# Nanobody substitutions against YhcF

The target is YhcF, a DNA-binding transcriptional regulator of the GntR family.

Target sequence: MLDLDGDLPIYQQIRDQVVAAIATGELAAGDALPSTRQLGADLAINFHTVSKAYDLLRSEGLIRINRKSGAVVRRDPNSGPVEAGIVDGWRIRLRALLAEAVAHGMSEADIRSHVESESRELRTTERAPR

Starting nanobody, numbered sequentially along the chain: QVQLQESGGGLVQAGGSLRLSCKASGITSSIAFTTWYRQAPGKERELVALISSDGNTSTVDSVKGRFTISRDNVQNTVYLEMNNLKPEDTAVYYCNALVLKGGRQYWGQGTQVTVSS

Folding the sequences together gives this model.
């Protein structure tokens, strides 16, 4: 097993990349993800590390895992209203991020500008050609 | 749908430096990870470093502190800065791009790095 040393654990990076791909439209509801063994081999990491990332995604409601079809995207921005409980969990993480920005001295205007810019970039790439 | 071209390899004395480049073309917005691998004669191909599309990096312990992976989004190019090179770093270095949908991989043709004592 390779012992990679980076800013984030590799399972977190995998999880984040799937979330970003769903948000931008590179992945849509119904799309298959590579199996944990395939992705593990592709990134030269233990497949249990990929499984950890996929378990997070499943617990967050973004993918489902079937015995025969493997991991499949469950929801995308076009899948209807946000499901119950998602906003509450998201608000908790958002508050932690905002507290970091304030603690470092970012102004309210700067925070709003960054949120607007980042959110706009996610929307402008939605359903981009593949 | 993604093409990769490596460059920057060559012959260098031990202790020297090289910068490898991996220029991507085609549908580059679909790339989730770009990875440098190397394969020395008689050995299996091994991961050296990777960078995610949002800029997070990882390197293997054997090159940590000597190699740095980075990306230029304007030029669609991923770099591997290799410092304090050792003879054991001698290998063909390959660039790989991974697209999450379908798990597709794209490979460059490789660039030779030779470190002499």

Every structure and outcome here is a computed prediction, with nothing measured in a lab.

## Serine 30 to arginine

Would changing serine 30 to arginine give a better binder than the starting design?

No, it is predicted to be equivalent. In the binder's CDR1 loop, Ser30 only grazes target Glu26. Arginine forms a salt bridge there and hydrogen bonds to target Gln17, while binder Lys101 loses its packing against target Asp31. The new contacts bring no clear gain, so the starting sequence remains the working design.

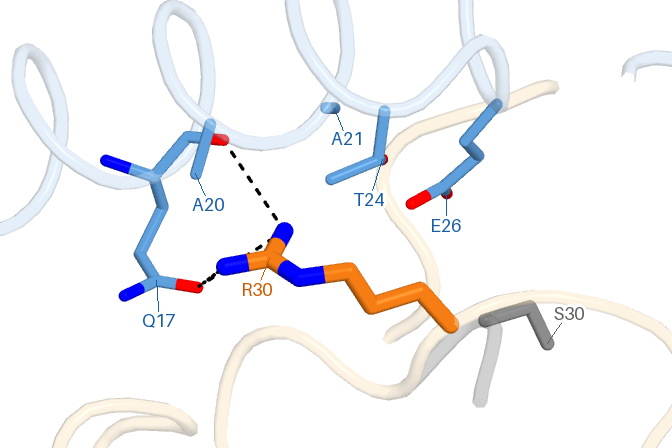
Serine 30 to arginine, with the old side chain gray, the new one orange and target residues, including Gln17 and Glu26, blue. Throughout, dashed lines are the polar contacts of just the one model drawn; some don't hold up in repeat predictions, and the text doesn't count them.

## Serine 58 to asparagine

Is serine 58 to asparagine predicted to improve on the working design?

Yes, and it is carried forward. This CDR2 position keeps its hydrogen bond to target Gln13 and its contact with target Leu4. The slightly longer side chain also reaches target Asp5, which may account for the gain.

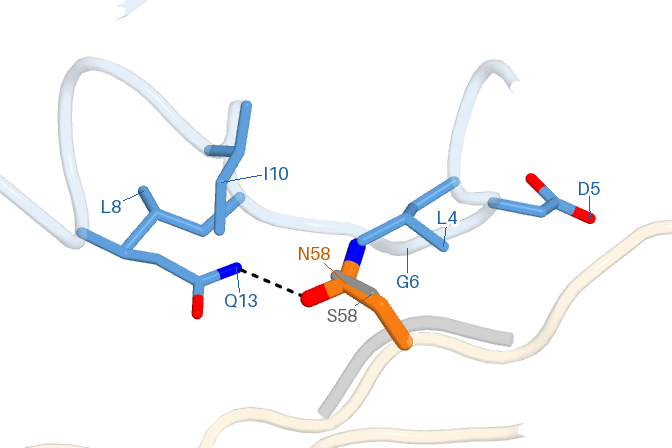
Serine 58 to asparagine, with target Leu4, Asp5 and Gln13.

## Aspartate 54 to glycine

Would aspartate 54 to glycine be expected to raise or lower binding?

Lower it, most likely. Asp54 in CDR2 hydrogen bonds to target Gln17, which glycine hardly reaches, and binder Leu50 also loses contact with target Leu4. Removing a partner for the glutamine's amide is the probable cost.

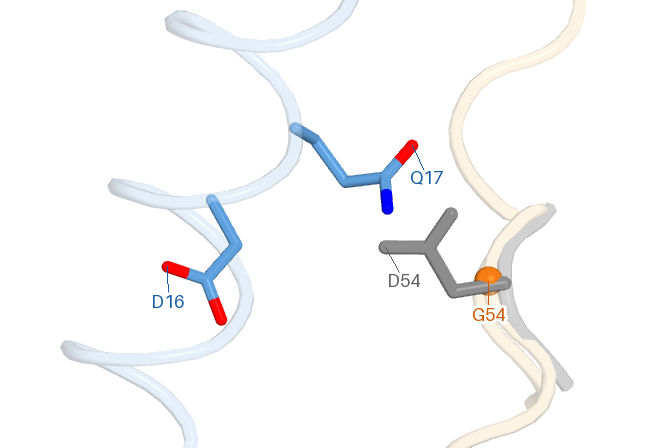
Aspartate 54 to glycine, with target Asp16 and Gln17.

## Serine 52 to tyrosine

With serine 52 to tyrosine, is predicted binding increased, decreased or unchanged?

Greatly decreased. Ser52 in CDR2 rests against target Gln17. Tyrosine keeps that contact and adds a hydrogen bond to target Gln13, but binder Phe33 comes away from target Gln13 and Ile14. The bulky new ring seems to crowd out its neighbour.

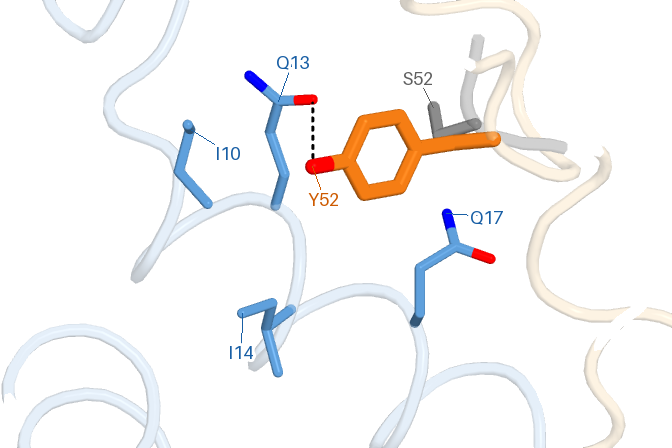
Serine 52 to tyrosine, with target Gln13, Ile14 and Gln17.

## Phenylalanine 33 to tyrosine

Would phenylalanine 33 to tyrosine make a better binder?

No, a worse one is predicted. Phe33 in CDR1 nestles among target Gln13, Ile14, Gln17 and Leu43, and tyrosine retains only Leu43. The binder shifts, and its Asn58 loses the hydrogen bond to target Gln13. This partly nonpolar site apparently accommodates an added hydroxyl poorly.

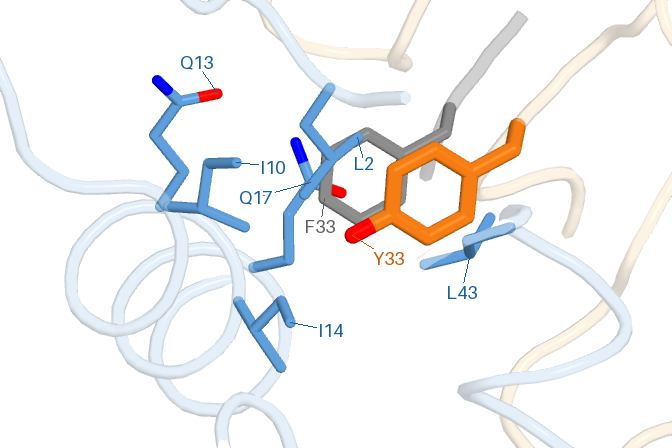
Phenylalanine 33 to tyrosine, with target Gln13, Ile14, Gln17 and Leu43.

## Serine 30 to glycine and glycine 102 to proline

Is a candidate combining serine 30 to glycine with glycine 102 to proline a predicted improvement?

No, it is a step backward. Binder position 30 still just brushes target Glu26, while position 102 in CDR3 gives up faint contacts with target Ala32 and Gln38. These small differences explain little. Both substitutions alter backbone flexibility, and either could be responsible.

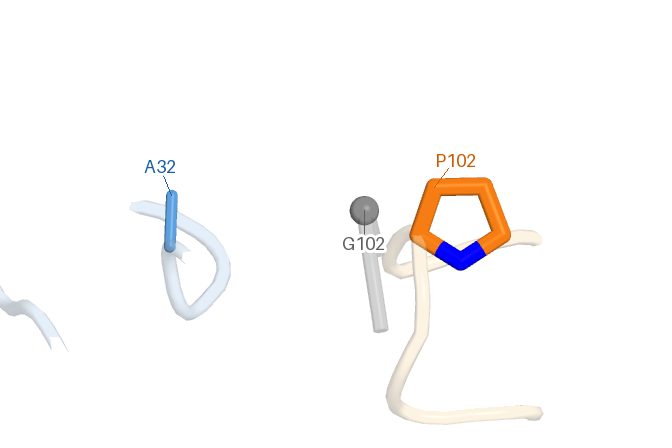
Glycine 102 to proline, with target Ala32.

## Alanine 32 to tyrosine and glycine 102 to valine

Should alanine 32 to tyrosine, together with glycine 102 to valine, strengthen or weaken binding?

It is expected to weaken sharply. Ala32 in CDR1 sits against target Gln17, which tyrosine only skims, and binder Val102 makes no lasting contact. The binder moves, separating its Phe33 from target Leu43 and its Leu47 from target Ala44. Crowding at position 32 is plausible, but the two effects cannot be separated.

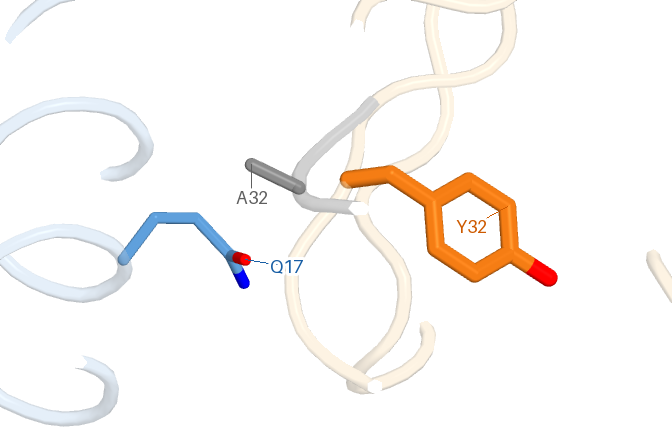
Alanine 32 to tyrosine, with target Gln17.

## Alanine 32 to valine

Does alanine 32 to valine increase predicted binding, decrease it or leave it unchanged?

It decreases it by a wide margin. Valine still touches target Gln17, but binder Phe33 no longer does, and binder Leu98 parts from target Asp42. Even two extra methyl groups appear to keep the neighbouring side chains from seating.

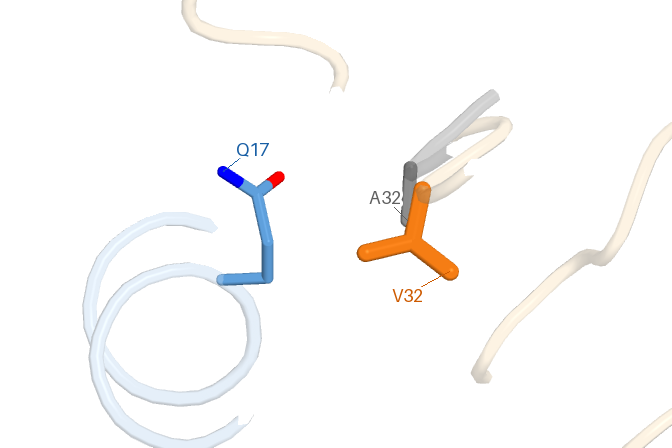
Alanine 32 to valine, with target Gln17.

## Isoleucine 27 to phenylalanine

Would isoleucine 27 to phenylalanine yield a better binder?

No, the prediction is far worse. Neither residue at this CDR1 position contacts the target consistently, yet over in CDR2, Asn58 loses its packing and Thr59 its backbone hydrogen bond with target Asp5. The effect is presumably indirect, perhaps through the ring reshaping CDR1.

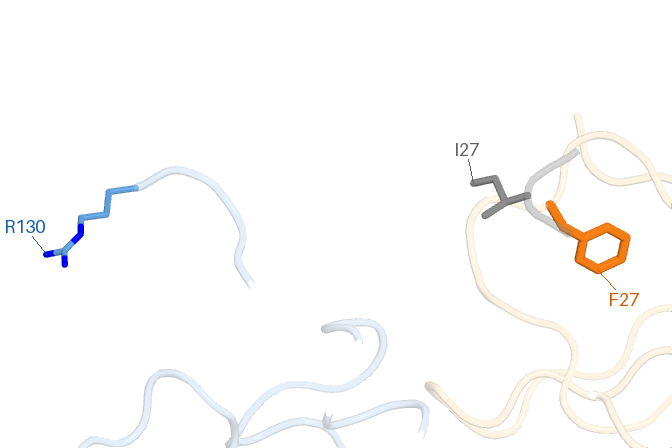
Isoleucine 27 to phenylalanine, with target Arg130.

## Serine 30 to glutamate and serine 52 to glutamine

Are serine 30 to glutamate and serine 52 to glutamine together predicted to improve on the working design?

No, they are a large step backward. The serines lie by target Glu26 and Gln17, respectively, but this candidate cannot be placed reliably on the target, so its contacts are unknown. Charge repulsion at position 30 and excess length at 52 are only possibilities.

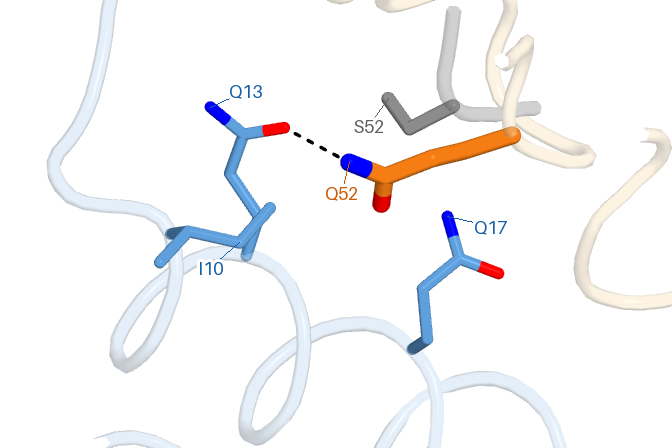
Serine 52 to glutamine, with target Ile10, Gln13 and Gln17.

## Serine 52 to aspartate

Would serine 52 to aspartate be expected to raise or lower binding?

Raise it, most likely, so Asp52 joins the working design. It stays against target Gln17 and hydrogen bonds to target Gln13, which also gains a bond from the backbone of binder Asn56. Some packing on target Leu4 and Asp5 is lost. Unlike tyrosine, aspartate seems compact enough to add a hydrogen bond without dislodging binder Phe33.

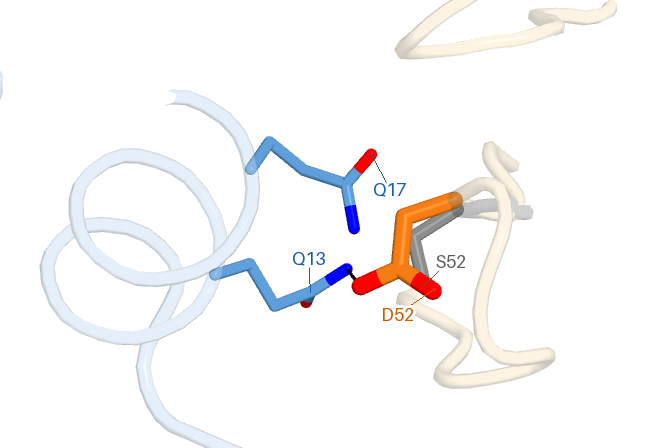
Serine 52 to aspartate, with target Gln13 and Gln17.

## Threonine 57 to asparagine

Is modelled binding higher, lower or unchanged with threonine 57 to asparagine?

Essentially unchanged, so Thr57 stays. This CDR2 residue only grazes target Gln13, and asparagine adds a faint touch on target Gly6. Binder Leu47 and Val60 pick up contacts with target Leu2, without evident benefit.

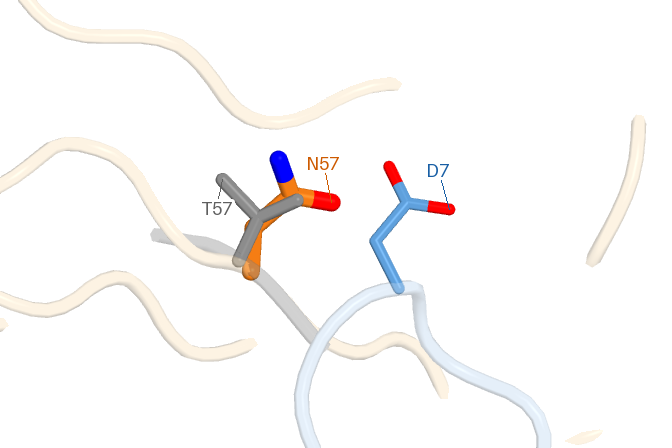
Threonine 57 to asparagine, with target Asp7.

## Threonine 57 to proline

Would threonine 57 to proline give a better binder?

No, it is predicted to be equivalent and is not kept. Proline brushes the target loop from Gly6 to Leu8 as well as Gln13. Binder Lys64 gains a salt bridge with target Asp7, while binder Lys101 loses packing on target Asp31. Position 57 is probably tolerant because it contributes so little directly.

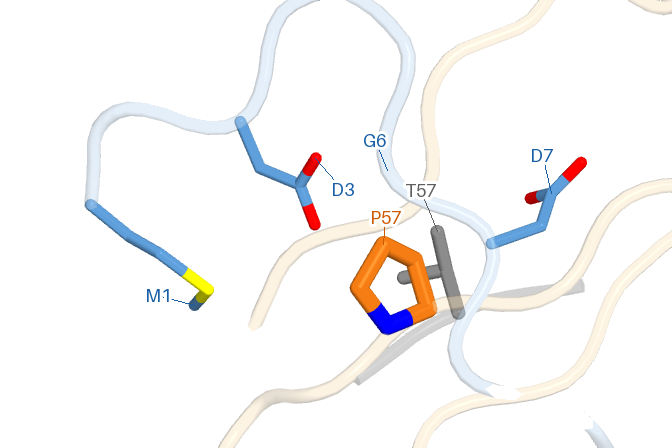
Threonine 57 to proline, with target Gly6 and Asp7.

## Serine 30 to arginine and serine 53 to glycine

Is pairing serine 30 to arginine with serine 53 to glycine predicted to be an improvement?

Yes, and both are carried forward. Where binder Ser30 made only a glancing contact, Arg30 hydrogen bonds to target Gln17, lies against target Glu26 and bonds to it through its own backbone. Gly53 in CDR2 replaces serine's hydrogen bond to target Gln17 with a backbone one. Arginine alone was neutral in an earlier background, so the gain may come from glycine or from the combination.

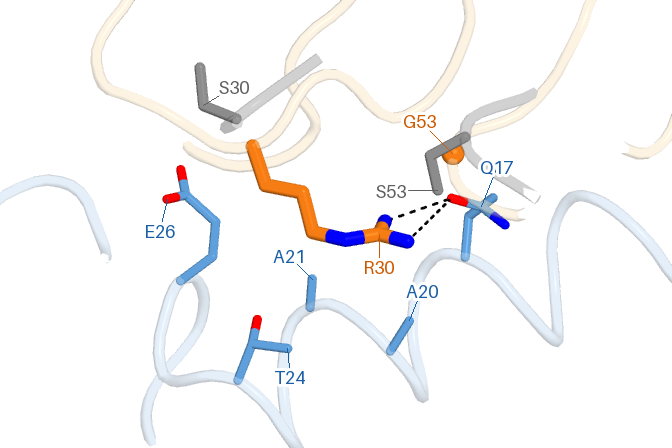
Serine 30 to arginine and serine 53 to glycine, with target Gln17, Ala20 and Glu26.

## Asparagine 56 to histidine

Would asparagine 56 to histidine be expected to strengthen or weaken binding?

Probably neither, and Asn56 stays. Both residues at this CDR2 position lie against target Leu8 and Gln13. Histidine loses the backbone hydrogen bond to that glutamine, and binder Arg30 loses its own to target Glu26, suggesting that neither bond is essential.

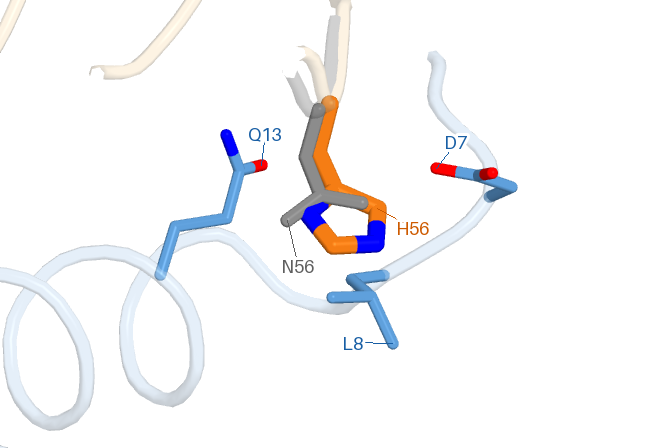
Asparagine 56 to histidine, with target Leu8 and Gln13.

## Serine 29 to threonine and aspartate 52 to glutamate

With serine 29 to threonine and aspartate 52 to glutamate, is predicted binding increased, decreased or unchanged?

Greatly decreased. Position 29 in CDR1 loses its hydrogen bond to target Glu26. Binder Glu52 bonds to target Gln17 instead of Gln13 and brings its negative charge near target Asp16. The longer acid may overreach, though neither substitution is tested alone.

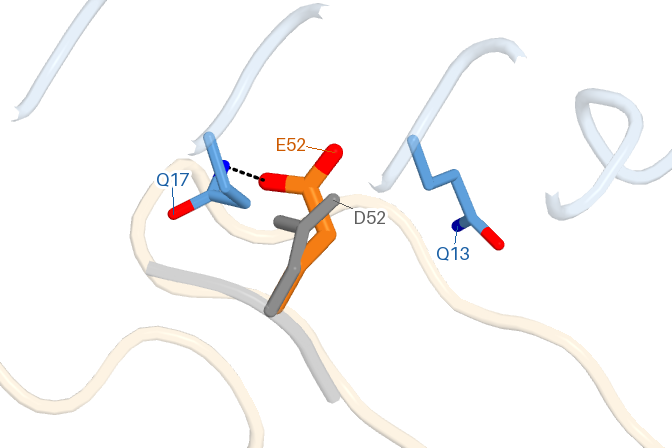
Aspartate 52 to glutamate, with target Gln13 and Gln17.

## Leucine 50 to valine

Would leucine 50 to valine make a better binder?

No, it is predicted to be worse. Leu50 in CDR2 makes a hydrophobic contact with target Ile10. Valine, one carbon shorter, scarcely reaches it, and probably leaves a gap in the packing.

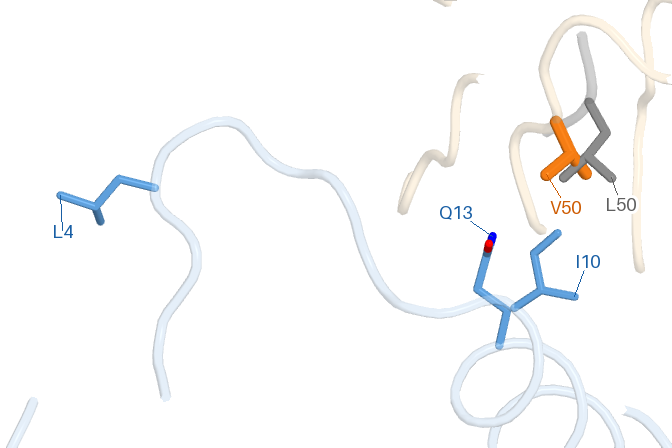
Leucine 50 to valine, with target Leu4, Ile10 and Gln13.

## Asparagine 58 to leucine

Is asparagine 58 to leucine predicted to improve on the working design?

No, the two are roughly equal, and Asn58 stays. Asparagine hydrogen bonds to target Gln13 and the backbone of target Leu8. Leucine instead packs against target Ile10, as binder Phe33 now does too, while binder Asp52 and Asn56 lose their bonds to target Gln13. Added hydrophobic contact may offset the lost polar ones.

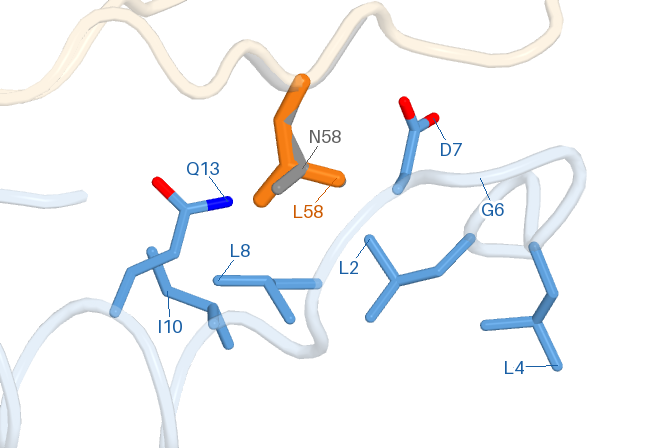
Asparagine 58 to leucine, with target Leu8, Ile10 and Gln13.

## The resulting design

The best design combines serine 30 to arginine, serine 52 to aspartate, serine 53 to glycine and serine 58 to asparagine. It is predicted to bind far better than the starting nanobody, with a confidently modelled interface.

Final sequence: QVQLQESGGGLVQAGGSLRLSCKASGITSRIAFTTWYRQAPGKERELVALIDGDGNTNTVDSVKGRFTISRDNVQNTVYLEMNNLKPEDTAVYYCNALVLKGGRQYWGQGTQVTVSS

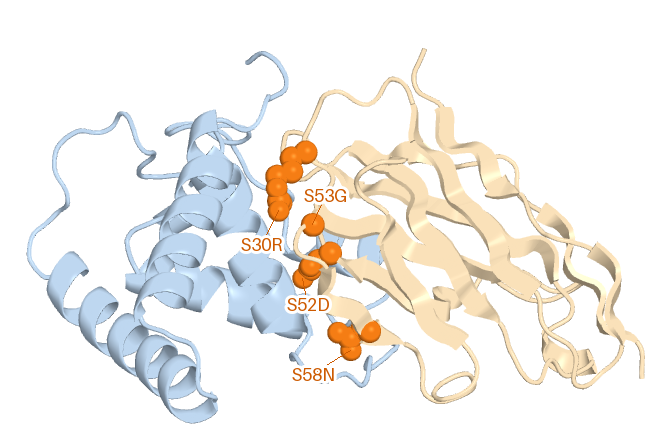
The whole final complex, with the target pale blue, the binder pale orange and side chains that differ from the start as orange spheres.

## What does this target want from a binder?

The predictions favor compact polar groups around the target's helical Gln13 and Gln17, whose amides can both donate and accept hydrogen bonds. Binder Asp52, Asn56 and Asn58 engage the first, while Arg30, the Gly53 backbone and Asp54 engage the second. Asp52 and Asn58 each help as single substitutions, whereas Arg30 and Gly53 are supported only as a pair.

They also favor a closely fitted nonpolar centre on the binder: a small alanine at 32, a phenylalanine at 33 and the reach of leucine at 50. Binder Tyr37, Leu47, Leu98 and Gln105 cover the target's surface around Asp42 to Ala44, and binder Leu100 meets target Gln17 and Val18, though no candidate tests these positions. Histidine at 56, asparagine or proline at 57 and leucine in place of Asn58 are tolerated without gain.

The predictions argue against extra bulk at binder positions 27, 32 and 33, a large ring at 52, and trimming Leu50 or Asp54. Glutamine or glutamate at 52 and replacements for Gly102 also look risky, although each appears only alongside another substitution. A new hydrogen bond is no guarantee of better predicted binding, and every candidate seen to lose Phe33 contacts fares worse.